User: How can an antibody grip a site that mixes nonpolar side chains with charges of both signs? The target is a ThiS family protein from Planctomycetaceae, and the binder is an antibody Fv.

Target: MPRVFIPPHVRRLVDGQKQIEVEGSTVEKLVSNLDAQYPGVREVLCLDGALKPGLAVAVDGSMSNRGLHQSVKQESEVHFLPAVGGG

Starting Fv: VH: QVQLVESGGGVVKPGGSLRVSCVVSGFTFSSYDMHWVRQAPGKGLEWVSSINDDGSSTNYAESVKGRFTISRDNAKNSLYLQMNSLRAEDTAVYYCAREFDLITDYQFNHPWGQGTLVTVSS VL: QAVVTQPPSVSGAPGQRVIISCTGSGSNIGSHLTAHWYQQLPGTAPKLLIYGSSLRLSGVPDRFSGSKSGTSASLAITGLQAEDEADYYCQSDLNDMTSVFGGGTKLTVL

Predicted complex (target, then binder):
Amino acid sequence: MPRVFIPPHVRRLVDGQKQIEVEGSTVEKLVSNLDAQYPGVREVLCLDGALKPGLAVAVDGSMSNRGLHQSVKQESEVHFLPAVGGG
Amino acid sequence: QVQLVESGGGVVKPGGSLRVSCVVSGFTFSSYDMHWVRQAPGKGLEWVSSINDDGSSTNYAESVKGRFTISRDNAKNSLYLQMNSLRAEDTAVYYCAREFDLITDYQFNHPWGQGTLVTVSS
Amino acid sequence: QAVVTQPPSVSGAPGQRVIISCTGSGSNIGSHLTAHWYQQLPGTAPKLLIYGSSLRLSGVPDRFSGSKSGTSASLAITGLQAEDEADYYCQSDLNDMTSVFGGGTKLTVL
């Protein structure tokens, strides 16, 4: 299962866990499956069907510009981090 | 500026007790989990203990469980480690470290203190 | 209990590539090892380079890279420079909310 790293401001919704193994082949599916088990996770990470403004995702050490559509592999590591400008 | 300042180290006999402290500034202490990490002279890093932001959850390395107690006082921006039943192998520099938060710390700001030396001598 | 193991030392000449391994064993590691990588220069506090096995922090040179496979993780350093001479630690966060460091690897630049 992919491993999702939980930001500190989300951890209270997930029993204080820093990382959770979750099934899903896209970031969107990972967030949906987390929210199904831990209500409120989607609302904290997403707005209007996308990641919140200023929030980005990295998968296996690579920043993504696909947001929730980003594909993930079975052993992927998924991180939420600040969206940075081109540079 | 983010600062973490440890104090309370010293020399203590085996079986004795000691309390080390860490005072923090430059960030909202009550928003972060905190850690103690130790390093014996000339040796590697060893994670010792953690405490969550409001103090409701604590965790310990097996080597210190039952002997050490982590606590915090958010009103005083202070982290504590009470060390009881001290052994020679507890001799180390004890570092106070804030939990890494990728959202705020991606810019390579991983704040550790300078450490305080605890020596357990027989 | 969980243990992560590193080689005690590695060496390389300037411009070469070195790899430092981190191998996990025991309970609470999960389906794969995640390793954070720290650099400790002599007389200094440790500095986080790689978070979550492969995510390089901002400002860390791209000649440092992390990877993982199963219960092992690796830090690779290419274009080796004299200032890379340091101790390197892997750290893993475990499923029981505890953490563990490897024993450290001394990198010597020849």

Reply: It has to cover nonpolar surface while leaving charged groups a partner or access to water. All structures and outcomes here are computed predictions, not measurements. Numbering runs sequentially along each chain.

User: Does heavy-chain Leu102→Phe with light-chain Ser53→Gly improve binding?

Reply: No, predicted binding is far worse. In the parent sequence, the best design so far, Leu102 in CDR-H3 rests against target His79 and Leu81, while Ser53 in CDR-L2 hydrogen-bonds to target Glu77. Glycine cannot make that side-chain bond, but the mutant has no reliable modelled placement, so its contacts are unknown.

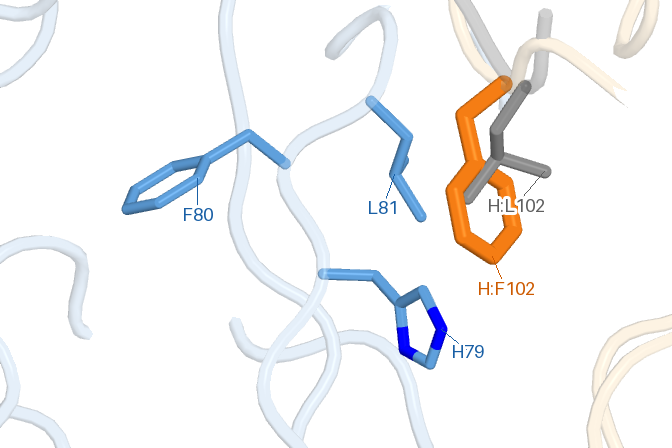
Heavy-chain Leu102→Phe near target His79 and Leu81, with the old side chain gray, the new one orange and target residues blue. Dashes in these pictures mark polar contacts in a single prediction; the description keeps to bonds found in a majority of the models.

User: Good or bad for binding: heavy-chain Asp33→Glu with light-chain Leu55→Phe?

Reply: Bad, the model predicts. Asp33 in CDR-H1 only grazes target Arg11, whereas the longer glutamate forms a salt bridge with target Lys18. In CDR-L2, phenylalanine keeps leucine's contacts with target Gly61 and His79 and adds Ala58 and Leu81. These gains leave the decline unexplained.

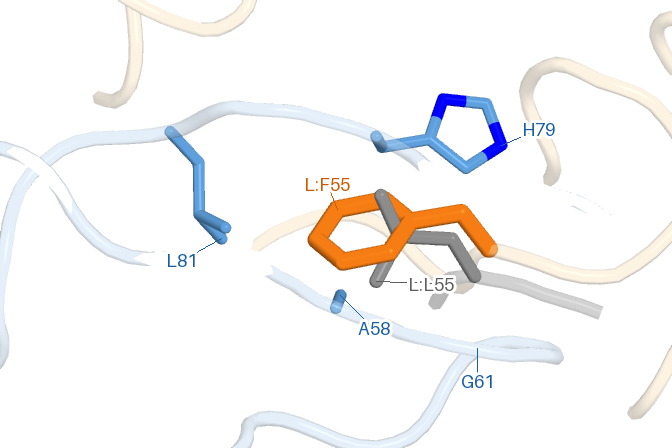
Light-chain Leu55→Phe with target Ala58, Gly61, His79 and Leu81.

User: What affinity change is expected for light-chain Leu55→Thr?

Reply: A large predicted decrease. Leucine lies against target Gly61 and His79, but the shorter, more polar threonine hardly reaches them. New contacts elsewhere fail to compensate, suggesting that leucine's nonpolar reach matters here.

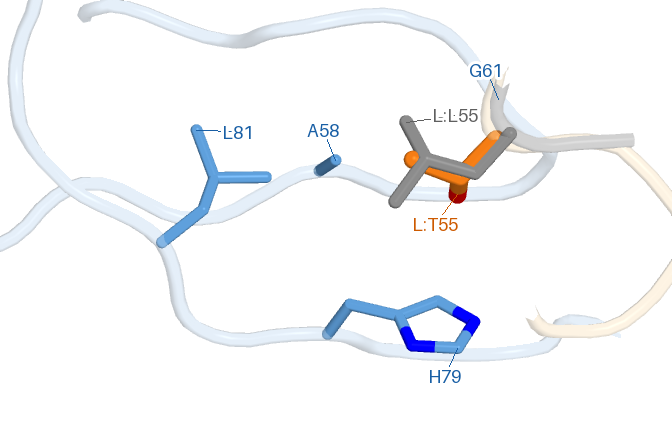
Light-chain Leu55→Thr with target Ala58, Gly61 and His79.

User: In which direction does light-chain Tyr51→Gly push binding?

Reply: Downward, by prediction. This framework tyrosine lies against target Phe5 and His79, and glycine makes no lasting contact. Heavy-chain Tyr106 also loses target Leu81, and light-chain Leu55 loses His79, so the ring probably supports the surrounding packing too.

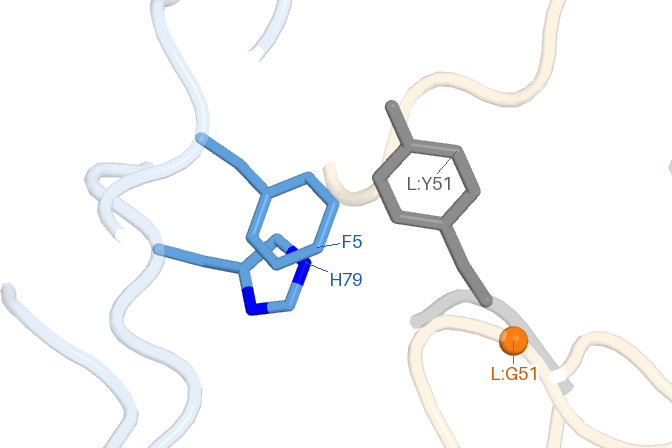
Light-chain Tyr51→Gly with target Phe5 and His79.

User: If the parent sequence acquired heavy-chain Leu102→Phe and light-chain Met97→Leu, where would binding move?

Reply: Downward, the model suggests. Phe102 keeps target Leu81 but loses His79, and nearby heavy-chain Asp101 and Tyr106 lose their packing. In CDR-L3, Leu97 only brushes target Gln17, which methionine lay against. The rigid ring may fit poorly, though either swap could be responsible.

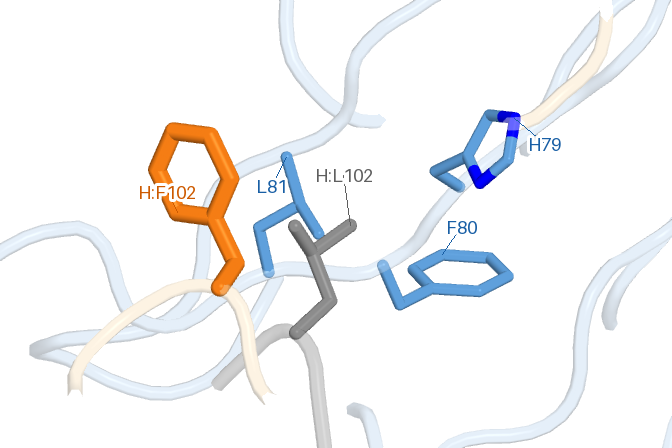
Heavy-chain Leu102→Phe with target His79, Phe80 and Leu81.

User: Does heavy-chain Ile103→Pro with light-chain His32→Tyr improve binding?

Reply: No, it is predicted to be much weaker. Ile103 in CDR-H3 contacts target Pro7, whereas proline merely skims target Pro82. In CDR-L1, tyrosine preserves histidine's packing and backbone hydrogen bond with target Arg3. That makes proline, which restricts the backbone, the likelier but unproven cause.

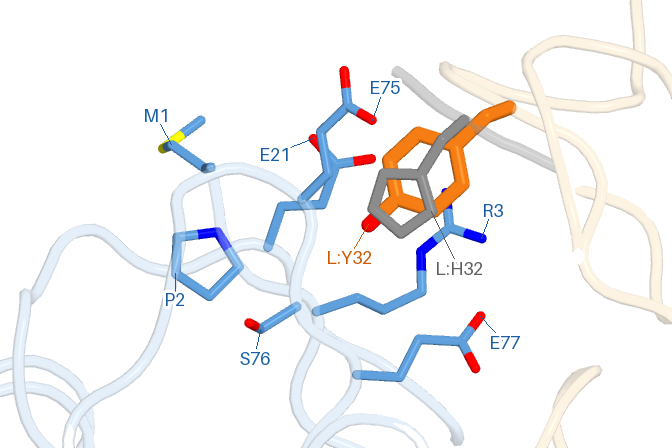
Light-chain His32→Tyr with target Arg3, Glu21 and Glu75.

User: Good or bad: heavy-chain Ile103→Leu?

Reply: Neither, in the prediction. Leucine retains target Pro7 and adds Leu81. The two isomers are similarly hydrophobic and apparently serve equally well, so the parent sequence stays.

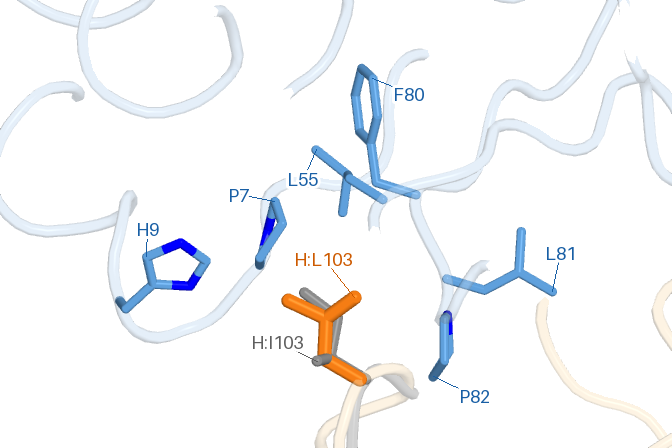
Heavy-chain Ile103→Leu with target Pro7 and Leu81.

User: What affinity change is expected for light-chain Ser53→Thr with light-chain Met97→Ile?

Reply: A predicted increase, and this mutant becomes the parent sequence. Threonine keeps serine's hydrogen bond to target Glu77, while Ile97 gives up target Gln17. Light-chain Asp96 takes over that contact and hydrogen-bonds to the target's Lys18 backbone, and light-chain Lys68 forms a salt bridge with Glu77. The benefit may come from these neighbours, and neither swap alone can be credited.

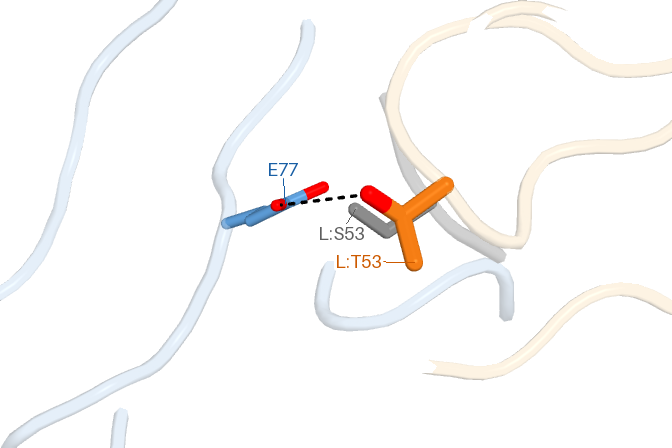
Light-chain Ser53→Thr with target Glu77.

User: Which way do heavy-chain Leu102→Trp and heavy-chain Ile103→Leu together push binding?

Reply: Sharply downward, as modelled. Tryptophan keeps target Leu81 but loses His79, and residue 103 shifts from target Phe80 and Leu81 to Pro82. Heavy-chain Glu99 also loses its salt bridge to target Lys18. Since Leu103 alone was tolerated earlier, the bulky tryptophan is the main suspect.

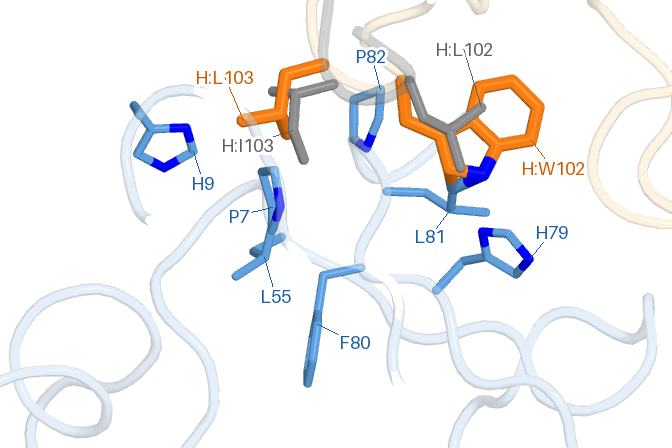
Heavy-chain Leu102→Trp and Ile103→Leu with target His79, Phe80, Leu81 and Pro82.

User: Suppose the parent sequence gains light-chain His32→Glu. Where does binding go?

Reply: Probably nowhere; the prediction stays flat, and the swap is not kept. Histidine's hydrogen bond to target Arg3 disappears, and glutamate sits near the like-charged target Glu75. Both look unfavorable, so the contacts do not explain this tolerance.

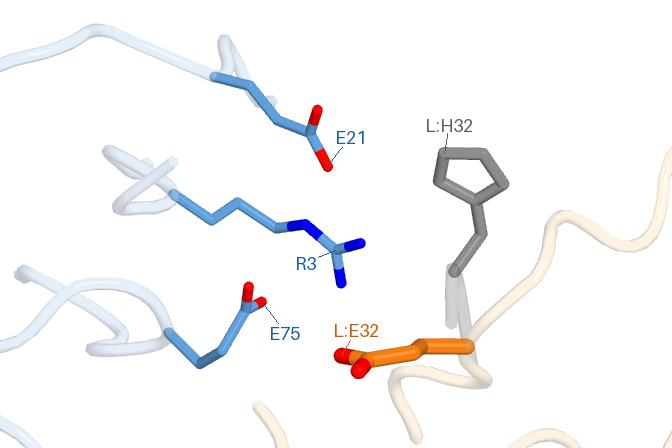
Light-chain His32→Glu with target Arg3, Glu21 and Glu75.

User: Does light-chain Thr34→Ser with light-chain Thr53→Ser improve binding?

Reply: No, it is roughly neutral in the model, and the parent sequence stands. Residue 34 in CDR-L1 trades packing on target Phe5 for hydrogen bonds to target Arg3 and Glu77, while residue 53 still bonds to Glu77. Both keep a hydroxyl, and the lost packing and new bonds may offset each other.

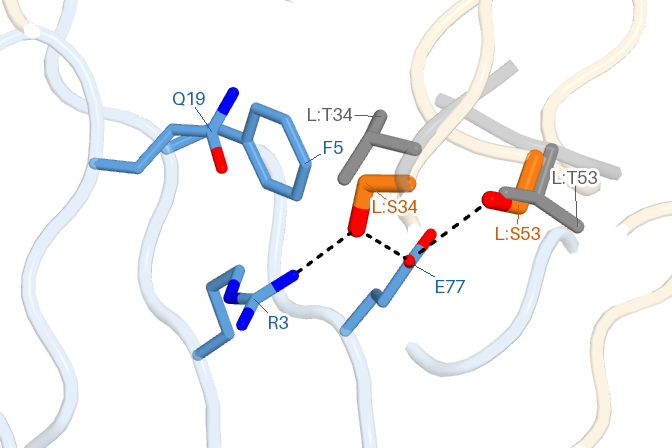
Light-chain Thr34→Ser and Thr53→Ser with target Arg3, Phe5 and Glu77.

User: Good or bad: light-chain Ser54→Leu?

Reply: Good, by prediction, and it joins the parent sequence. This CDR-L2 serine hydrogen-bonds to the target backbone at Asp60 and Gly61; leucine instead packs against target Asp60 and Glu77. Light-chain Thr53 loses its bond to Glu77, while light-chain Lys68 gains one to the target's Glu75 backbone. Acidic residues have nonpolar carbons too, and covering them may be worth more than hydrogen bonds that compete with water.

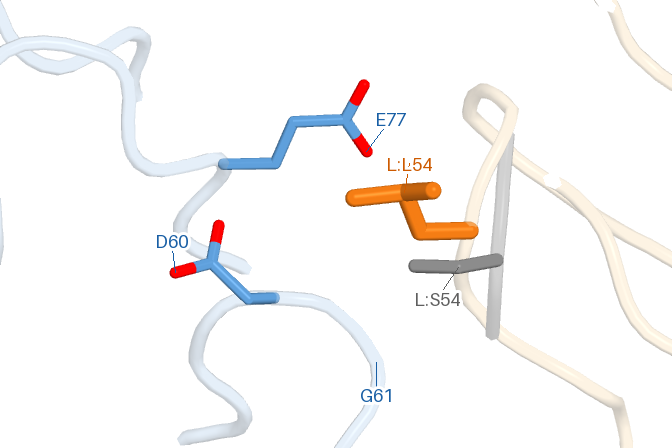
Light-chain Ser54→Leu with target Asp60, Gly61 and Glu77.

User: What affinity change is expected for heavy-chain Ile103→Leu in this background?

Reply: None to speak of is predicted. Isoleucine here contacts target Leu81, and leucine adds Pro7. Again the position seems indifferent between the isomers, and Ile103 stays.

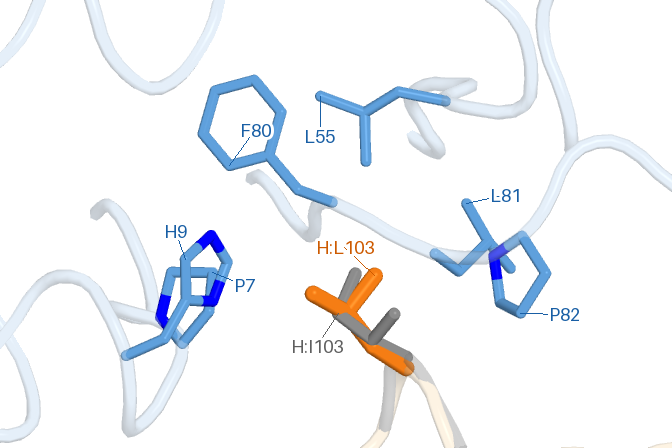
Heavy-chain Ile103→Leu with target Pro7 and Leu81.

User: In which direction does heavy-chain Leu102→Ile with light-chain Ile97→Lys push binding?

Reply: Upward, the model says, and both swaps carry forward. Ile102 keeps target His79 and Leu81 and adds Pro7. Heavy-chain Ile103 gains target His9 and light-chain Leu55 gains Leu81, although light-chain Lys68 loses its salt bridge. Neither isoleucine nor lysine at 97 makes lasting target contact, so better packing around 102 is plausible, but the swaps are not separated.

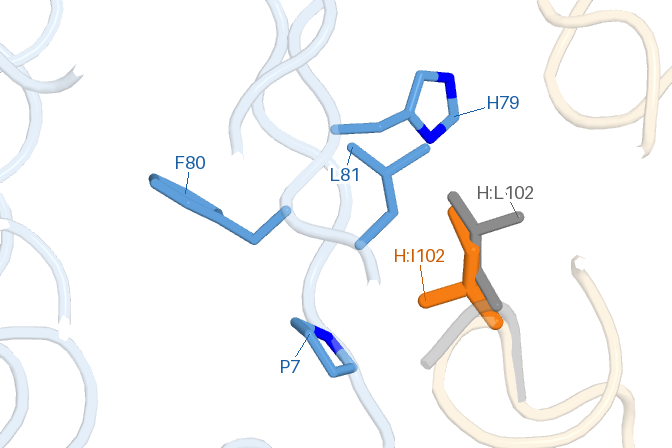
Heavy-chain Leu102→Ile with target Pro7, His79 and Leu81.

User: If the parent sequence took light-chain Tyr51→His and light-chain Thr53→Lys, where would binding move?

Reply: Far downward, according to the prediction. His51 still packs on target Phe5 but replaces tyrosine's packing on target His79 with a hydrogen bond. Lys53 makes a backbone hydrogen bond to target Glu77, which threonine only grazed, but no salt bridge. Light-chain Thr34 loses its bonds to target Arg3 and Gln19. As with glycine, losing tyrosine's broad ring may hurt, though lysine could share the blame.

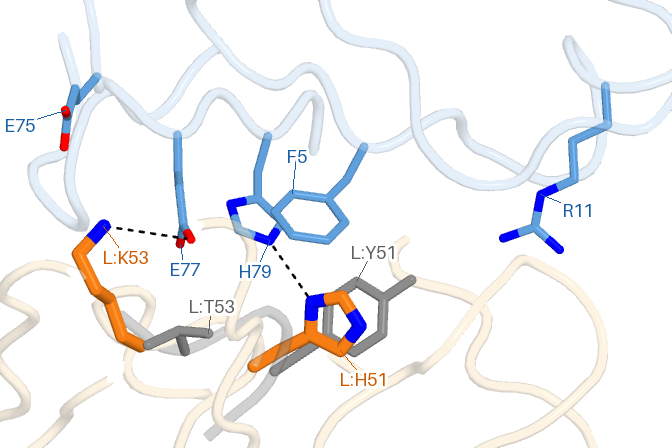
Light-chain Tyr51→His and Thr53→Lys with target Phe5, Glu77 and His79.

User: Which design is best overall?

Reply: The one carrying heavy-chain Leu102→Ile and light-chain Ser53→Thr, Ser54→Leu and Met97→Lys. Its predicted binding is far better than the start's, with a confidently modelled interface.

Final Fv: VH: QVQLVESGGGVVKPGGSLRVSCVVSGFTFSSYDMHWVRQAPGKGLEWVSSINDDGSSTNYAESVKGRFTISRDNAKNSLYLQMNSLRAEDTAVYYCAREFDIITDYQFNHPWGQGTLVTVSS VL: QAVVTQPPSVSGAPGQRVIISCTGSGSNIGSHLTAHWYQQLPGTAPKLLIYGTLLRLSGVPDRFSGSKSGTSASLAITGLQAEDEADYYCQSDLNDKTSVFGGGTKLTVL

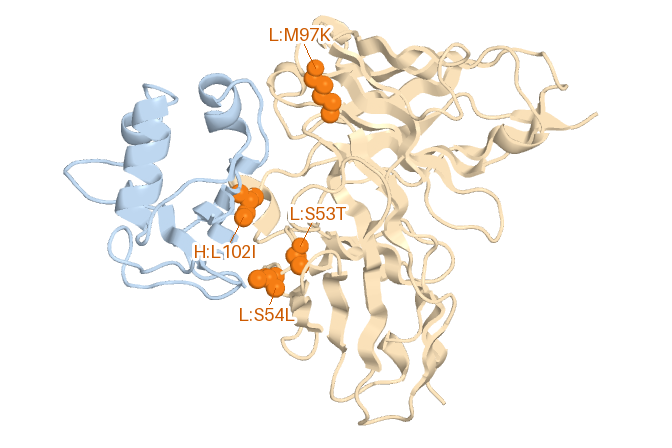
The final complex, with the target pale blue, the binder pale orange and side chains that differ from the start as orange spheres.

User: What does this target want from a binder?

Reply: The predictions favor close packing over target Phe5, Pro7, His79 and Leu81. That means medium aliphatic side chains at heavy-chain 102 and 103, tyrosine at light-chain 51 and leucine at light-chain 55. They also favor leucine at light-chain 54, against target Asp60 and Glu77.

Around this core, heavy-chain Asp53 pairs with target Arg12, and heavy-chain Glu99 with Arg11 and Lys18, though neither acid is tested by a swap. Small hydroxyl side chains suit light-chain 34 and 53, while light-chain 32 tolerates glutamate.

The predictions argue against shrinking light-chain 51 or 55. Less certainly, because these appear only in paired swaps, they disfavor aromatic rings at heavy-chain 102 or light-chain 55, and proline at heavy-chain 103.